Editing a nanobody against an ArnR1-like protein

The target is an ArnR1-like winged helix-turn-helix domain protein from Methanosarcinaceae, possibly one domain of a longer chain.

Target sequence: MKPFQKRSRLEIIRDILKVIRESNNSISPTKLQRFSNLSFQMFEEYVKDLEKKGLIEAKPYKEKRKIYSLTDKGRTFLDKYQDFVNFLADFGL

Starting nanobody, numbered sequentially along the chain: EVQLVESGGGLVQAGGSLRLSCAASGRLNDFMEVGWFRQAPGKERTFVARIIWILNYTYYADSVKGRFTISRDNAKNTVYLQMNSLKPEDTAIYYCAAEEVSPDDDDDRYWGQGTQVTVSS

Predicted starting complex, target first:
């Protein structure tokens, strides 16, 4: 068994939201899962929770497909997360 | 209209090292993922390593973990594959591949021409 470096729950959320934002706020579930580096089970759990919390939304895309986009709340979360990371960096953390 | 050009292949003795380069003619920040694949004679093309560009996370096939390192240089629009402790079974044509940002799931991955790596016993 080789060790992988695990991400915290908040780091996973940050990564999902960042991938959506950097995909021009429009990405398929398959690509979002792959680029966020999540197993299918973890991906389904996280996006279900993020939709429920109103951080992301599913939109129809072409026939019977969907894409994910950030809501205003999701963009605000990501911005505040980056502000906090920058704040810590100011103290060498 | 992105072109990927691999370089750095060659002949090396087992235990040796090579560094492959993948230079892109387009803007690499338009891609979400860049990776390396390889194809040994008579075999299917298999995954070697990938980097998720925006997150700078890297992934490796089990057969190369601890020996190979993928990295990027944004200023040079280039992705590297450092290959250490090379074995004869690493002999293959190595291909660079990149996938654009797109909401479609279409297979729009761009491929380079490949560079030969030969590891002698």
């Amino acid at each position: 068994m080789k060790p992988f470096q695990k991400r915290s729950r908040l780091e996973i959320i940050r990564d999902i939201l960042k991938v959506i934002r950097e995909s021009n706020n429009s990405i398929s579930p398959t690509k979002l899962q792959r680029f966020s580096n999540l197993s299918f089970q973890m991906f389904e759990e996280y996006v279900k929770d993020l939709e429920k919390k109103g951080l992301i939304e599913a939109k129809p895309y072409k026939e019977k497909r969907k894409i994910y986009s950030l809501t205003d709340k999701g963009r605000t979360f990501l911005d505040k997360y980056q502000d906090f990371v920058n704040f810590l960096a100011d103290f060498g953390l | 209209e992105v072109q990927l050009v691999e370089s750095g292949g060659g002949l090396v003795q087992a235990g040796g090292s090579l560094r492959l380069s993948c230079a892109a003619s387009g803007r690499l920040n338009d891609f979400m993922e860049v990776g390396w694949f390889r194809q040994a004679p008579g075999k299917e093309r298999t995954f070697v390593a990938r980097i998720i560009w925006i997150l700078n996370y890297t992934y490796y096939a089990d057969s190369v973990k601890g020996r190979f390192t993928i990295s990027r240089d944004n200023a040079k629009n280039t992705v590297y594959l450092q290959m250490n402790s090379l074995k004869p079974e690493d002999t293959a044509i190595y291909y660079c591949a990149a996938e654009e940002v797109s909401p479609d799931d279409d297979d729009d991955r761009y491929w380079g021409q490949g560079t030969q790596v030969t590891v002698s016993s």

The target's site spans a helical stretch from D15 to S23, a loop around S28, a helix bearing K31, R34 and F35, and strand residues including Y61 and K62. The binder's CDR1 and CDR2 meet the helices, while its acidic CDR3 reaches toward the strands. All structures and binding outcomes here are computer predictions, not measurements.

The first trial is M32W+Y57D. Binder M32, in CDR1, rests on target F35, while Y57, in CDR2, touches target R7 and hydrogen-bonds to D15. The variant's predicted binding underperforms the starting design, which remains the running best. No reliable pose emerges. Tryptophan may crowd F35, or aspartate may repel D15.

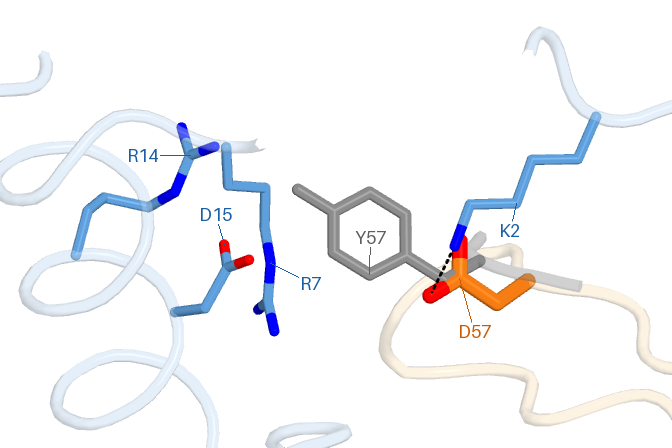
Y57D near target R7, R14 and D15, with the old side chain gray, the new one orange and target residues blue. Only one of the repeated predictions is pictured each time, with dashes for its possible hydrogen bonds; the discussion ignores those that don't recur across predictions.

The next trial, V101K+S102E, is in CDR3. V101 touches target S23, and the backbone of S102 hydrogen-bonds to target K31. Predicted binding is on par with the running best, which stays. Binder K101 bonds to the backbone of target E22, and E102 keeps the K31 bond, probably because that bond needs no particular side chain.

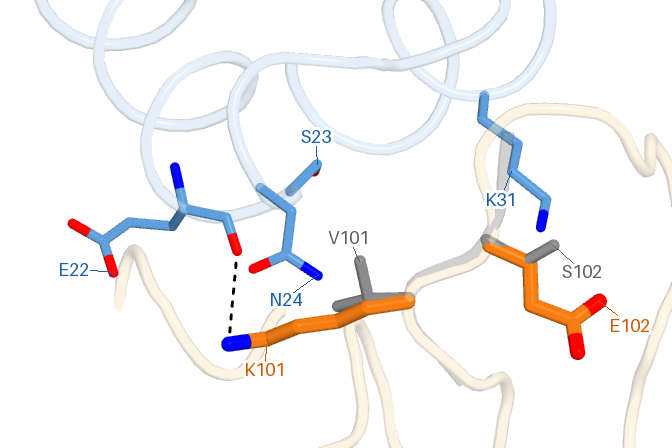
V101K+S102E with target E22, S23 and K31.

Y57W+D104L changes the tyrosine beside target R7 and D15, and a CDR3 aspartate that bonds to target K31 and Y61 and forms salt bridges with K62 and R65. Modelled binding drops, with no dependable pose. Leucine cannot make salt bridges and tryptophan may be too bulky, so either could be responsible.

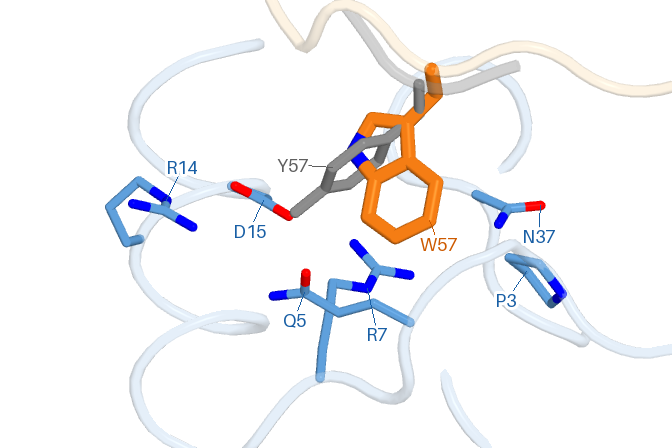
Y57W near target R7, D15 and N37.

L55Y replaces a CDR2 leucine lying against target D15, K18 and V19. Expected affinity moves downward, and the binder finds no convincing placement. This lone edit suggests that the helix surface accommodates leucine better than a long, rigid ring.

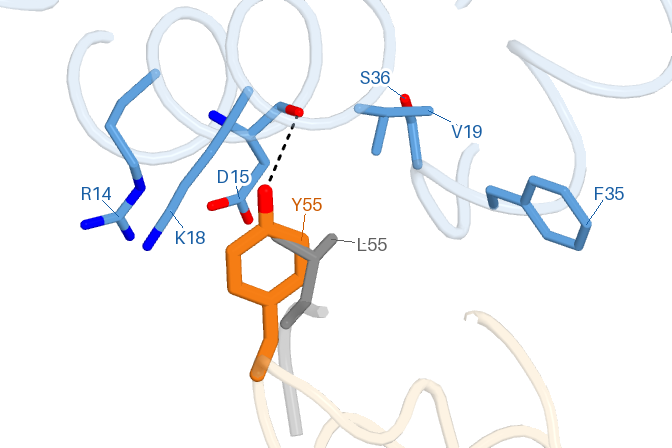
L55Y with target D15, K18, V19 and F35.

S102G removes the side chain of the serine whose backbone bonds to target K31. This variant is predicted to outperform the running best and replaces it. G102 pairs backbone to backbone with target S28, binder E100 takes up the K31 bond, and V101 reaches target F35, although E99 loses its salt bridge to K31. Glycine's flexibility probably lets the loop settle differently.

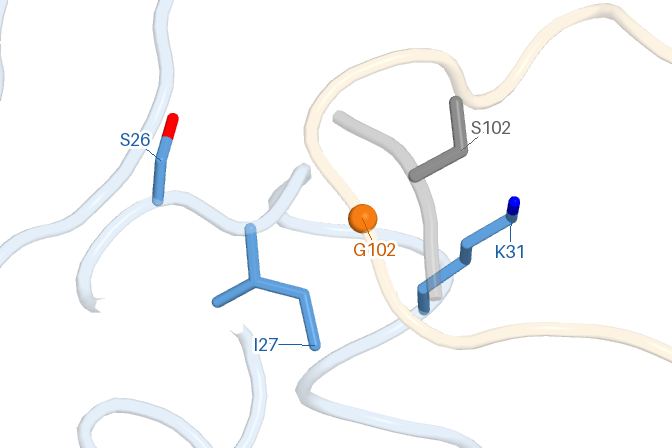
S102G with target S26, I27 and K31.

In E33L+V101M, CDR1's E33 starts against target F35, and V101 against target S23, I27 and F35. Computed binding is better than that of the running best, so both edits carry forward. L33 packs against R34 as well as F35, and M101 extends to target V19 and E22. Both plausibly bury more nonpolar surface, though their contributions cannot be separated.

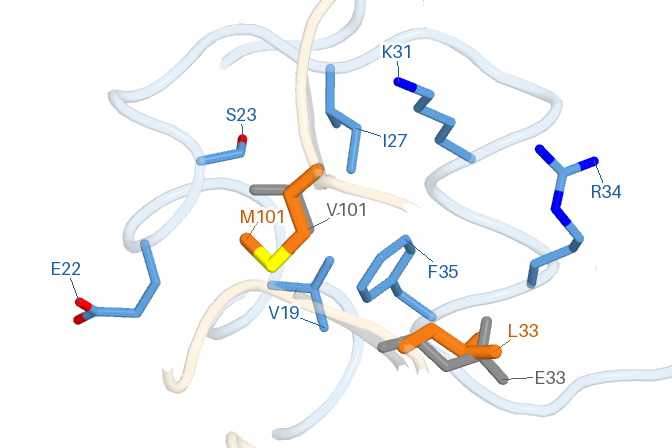
E33L+V101M with target V19, E22, I27, R34 and F35.

W53L+D108Y alters a CDR2 tryptophan touching target M1 and a CDR3 aspartate with no lasting contact. Predicted binding rises, making this the running best. L53 has no stable partner, and Y108 only grazes target R34. CDR2 lets go of target M1, while binder I54 packs against target K18, and Y57 against D15 and N37. The gain may come from this resettling of the loop.

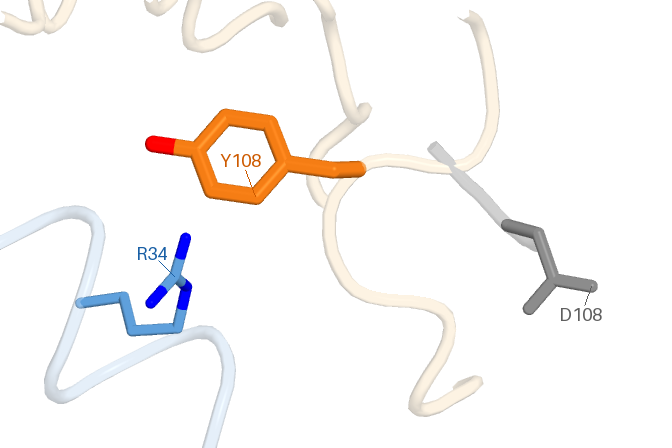
D108Y near target R34, with the old binder laid onto the new pose.

M32F+L33E changes a methionine that brushes target F35 and a leucine that rests on it. Modelled affinity moves downward, and the pair is dropped. The pose shifts: F32 lies against target V19, I27 and K31, E33 forms a salt bridge with R34, and CDR2 rearranges its contacts. The new contacts apparently fail to repay what the shift disturbs.

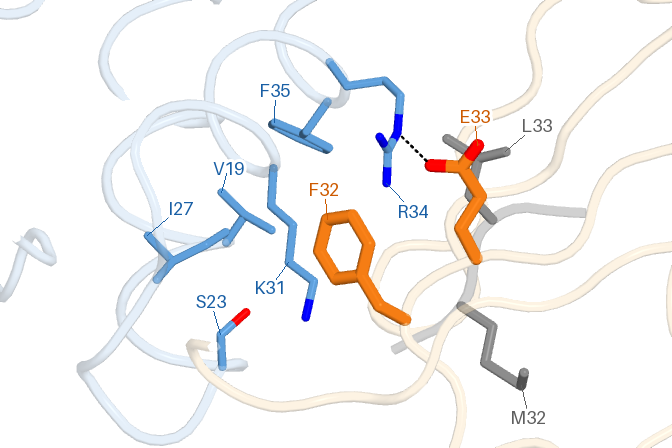
M32F+L33E with target V19, I27, K31, R34 and F35.

Next comes E99Q+M101K. Binder E99 now forms salt bridges with target K31 and R34 and touches F35, while M101 spans the patch from target V19 to F35. The variant's predicted binding falls far short of the running best. Q99 hydrogen-bonds to R34 but has no charge to pair, K101 merely skims E22 and K31, and G102 loses target S28. Lysine at 101 was tolerated in an earlier pair, but here it displaces methionine's broader packing. That loss and the missing charge may both matter.

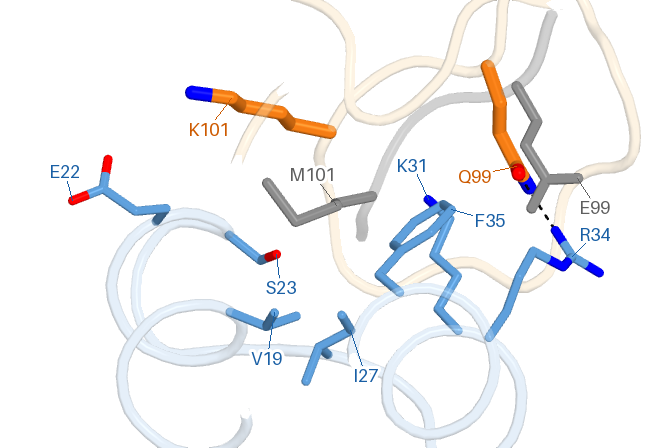
E99Q+M101K with target E22, K31, R34 and F35.

P103Y+D104N changes neighbors that both lie against target Y61, with D104 also hydrogen-bonding to it and pairing with target K62. Expected binding is worse than that of the running best. Y103 spreads over target S26, S28, Y61 and I67, but N104 keeps only a faint contact with K31. Extra packing seemingly cannot make up for losing the charge, the proline's rigidity, or both.

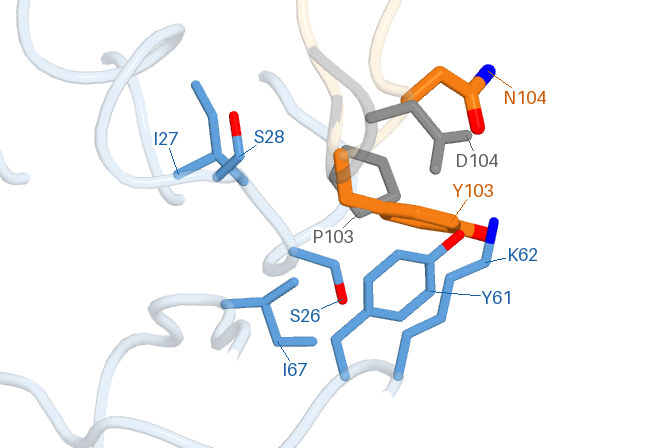
P103Y+D104N with target S26, S28, Y61, K62 and I67.

F31I shrinks a CDR1 phenylalanine resting on target E22. Computed binding drops. I31 makes no lasting contact, binder M101 loses target V19 and F35, and E99 loses its salt bridge with target K31. The ring may therefore help hold CDR3 in position.

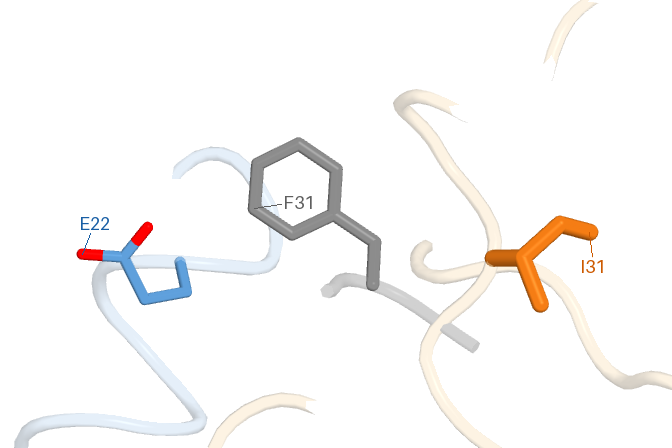
F31I near target E22.

M32Y+E99D edits the methionine at the edge of target F35 and shortens the acid that pairs with target K31 and R34. Predicted affinity moves upward, and this becomes the running best. Y32 still only brushes F35, and D99 keeps the salt bridges. Elsewhere, binder R50, I54 and L55 gain packing on target R34, V19 and S36, respectively. A subtle reseating may explain the gain, but neither edit is tested alone.

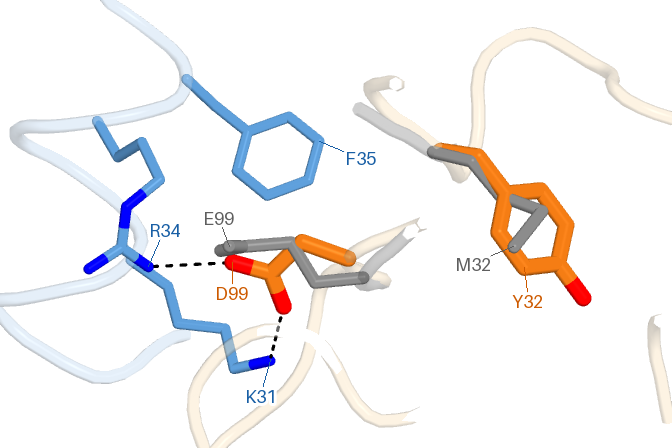
M32Y+E99D with target K31, R34 and F35.

Y57A strips away the ring that touches target R7 and N37 and hydrogen-bonds to D15. In the model, this variant outperforms the running best and takes its place. A57 scarcely reaches N37, and no new contacts explain the result. Removing bulk may ease the fit, and the bond to D15 appears dispensable.

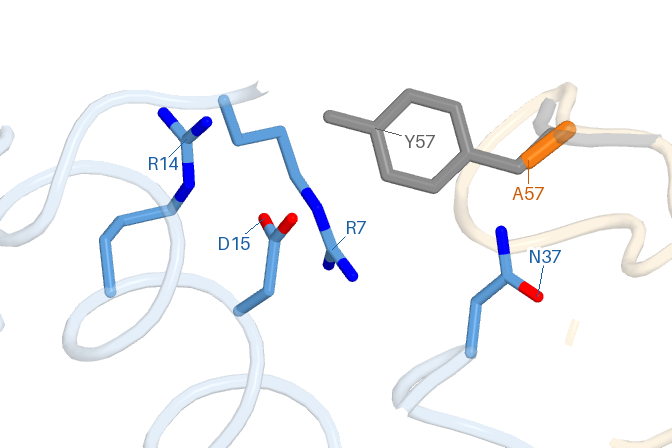
Y57A with target R7, D15 and N37.

F31I+E100K combines edits to binder F31, now lightly touching target E22, S23 and F35, and E100, whose backbone bonds to target K31. Predicted binding is far worse than that of the running best. I31 again loses contact, while K100 keeps the backbone bond. The earlier result for F31I makes the missing ring the likelier cause.

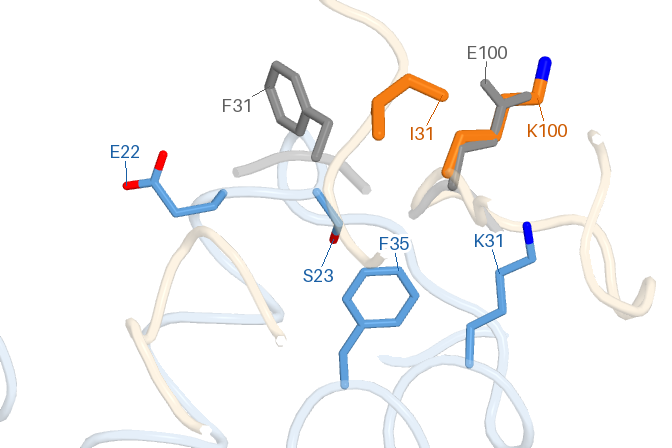
F31I+E100K with target E22, S23, K31 and F35.

The following trial applies E100K alone to the glutamate whose backbone bonds to target K31. Modelled binding stays about level, and the running best is unchanged. The bond survives charge reversal, suggesting that this side chain matters little and pointing again to F31I in the preceding pair.

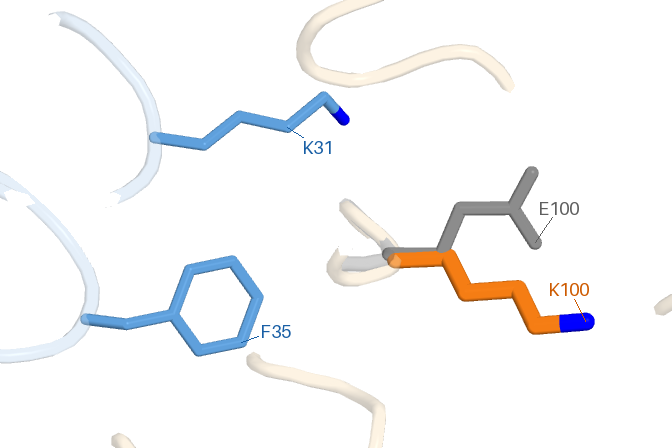
E100K with target K31 and F35.

I52R+Y59R changes CDR2's I52, which lies against target F35 and N37, and Y59, which grazes N37. Expected affinity moves sharply downward, and no credible pose remains. Arginine at 52 probably suits the nonpolar F35 poorly, and the added positive charge may be repelled by target R34.

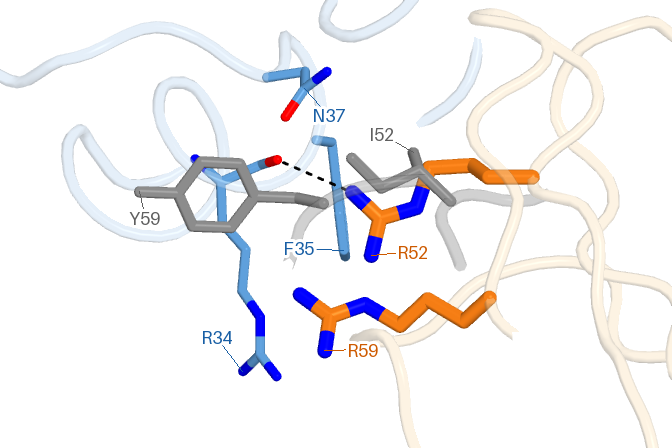
I52R+Y59R with target R34, F35 and N37.

The overall best is the design produced by Y57A, carrying M32Y+E33L+W53L+Y57A+E99D+V101M+S102G+D108Y. It has a confidently modelled interface and is predicted to bind far better than the start.

Final sequence: EVQLVESGGGLVQAGGSLRLSCAASGRLNDFYLVGWFRQAPGKERTFVARIILILNATYYADSVKGRFTISRDNAKNTVYLQMNSLKPEDTAIYYCAADEMGPDDDDYRYWGQGTQVTVSS

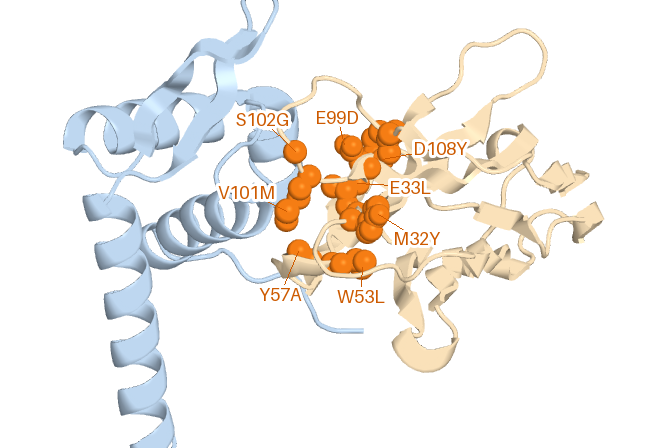
The whole final complex, with the target pale blue, the binder pale orange and side chains that differ from the start as orange spheres.

For this target, the predictions favor nonpolar packing flanked by acidic side chains. Binder L33, I52 and M101 surround target F35, while I54 and L55 cover the helix carrying D15, K18 and V19. Acids at binder positions 99, 106 and 107 meet target K31 and R34, and D104 meets Y61 and K62. The predictions also favor glycine at binder position 102 for backbone pairing with target S28, alanine over tyrosine at 57, and phenylalanine over isoleucine at 31, while 100 tolerates either charge. They disfavor tyrosine at 55 and, on evidence from paired edits only, neutralizing 99 or 104 or placing arginines at 52 and 59.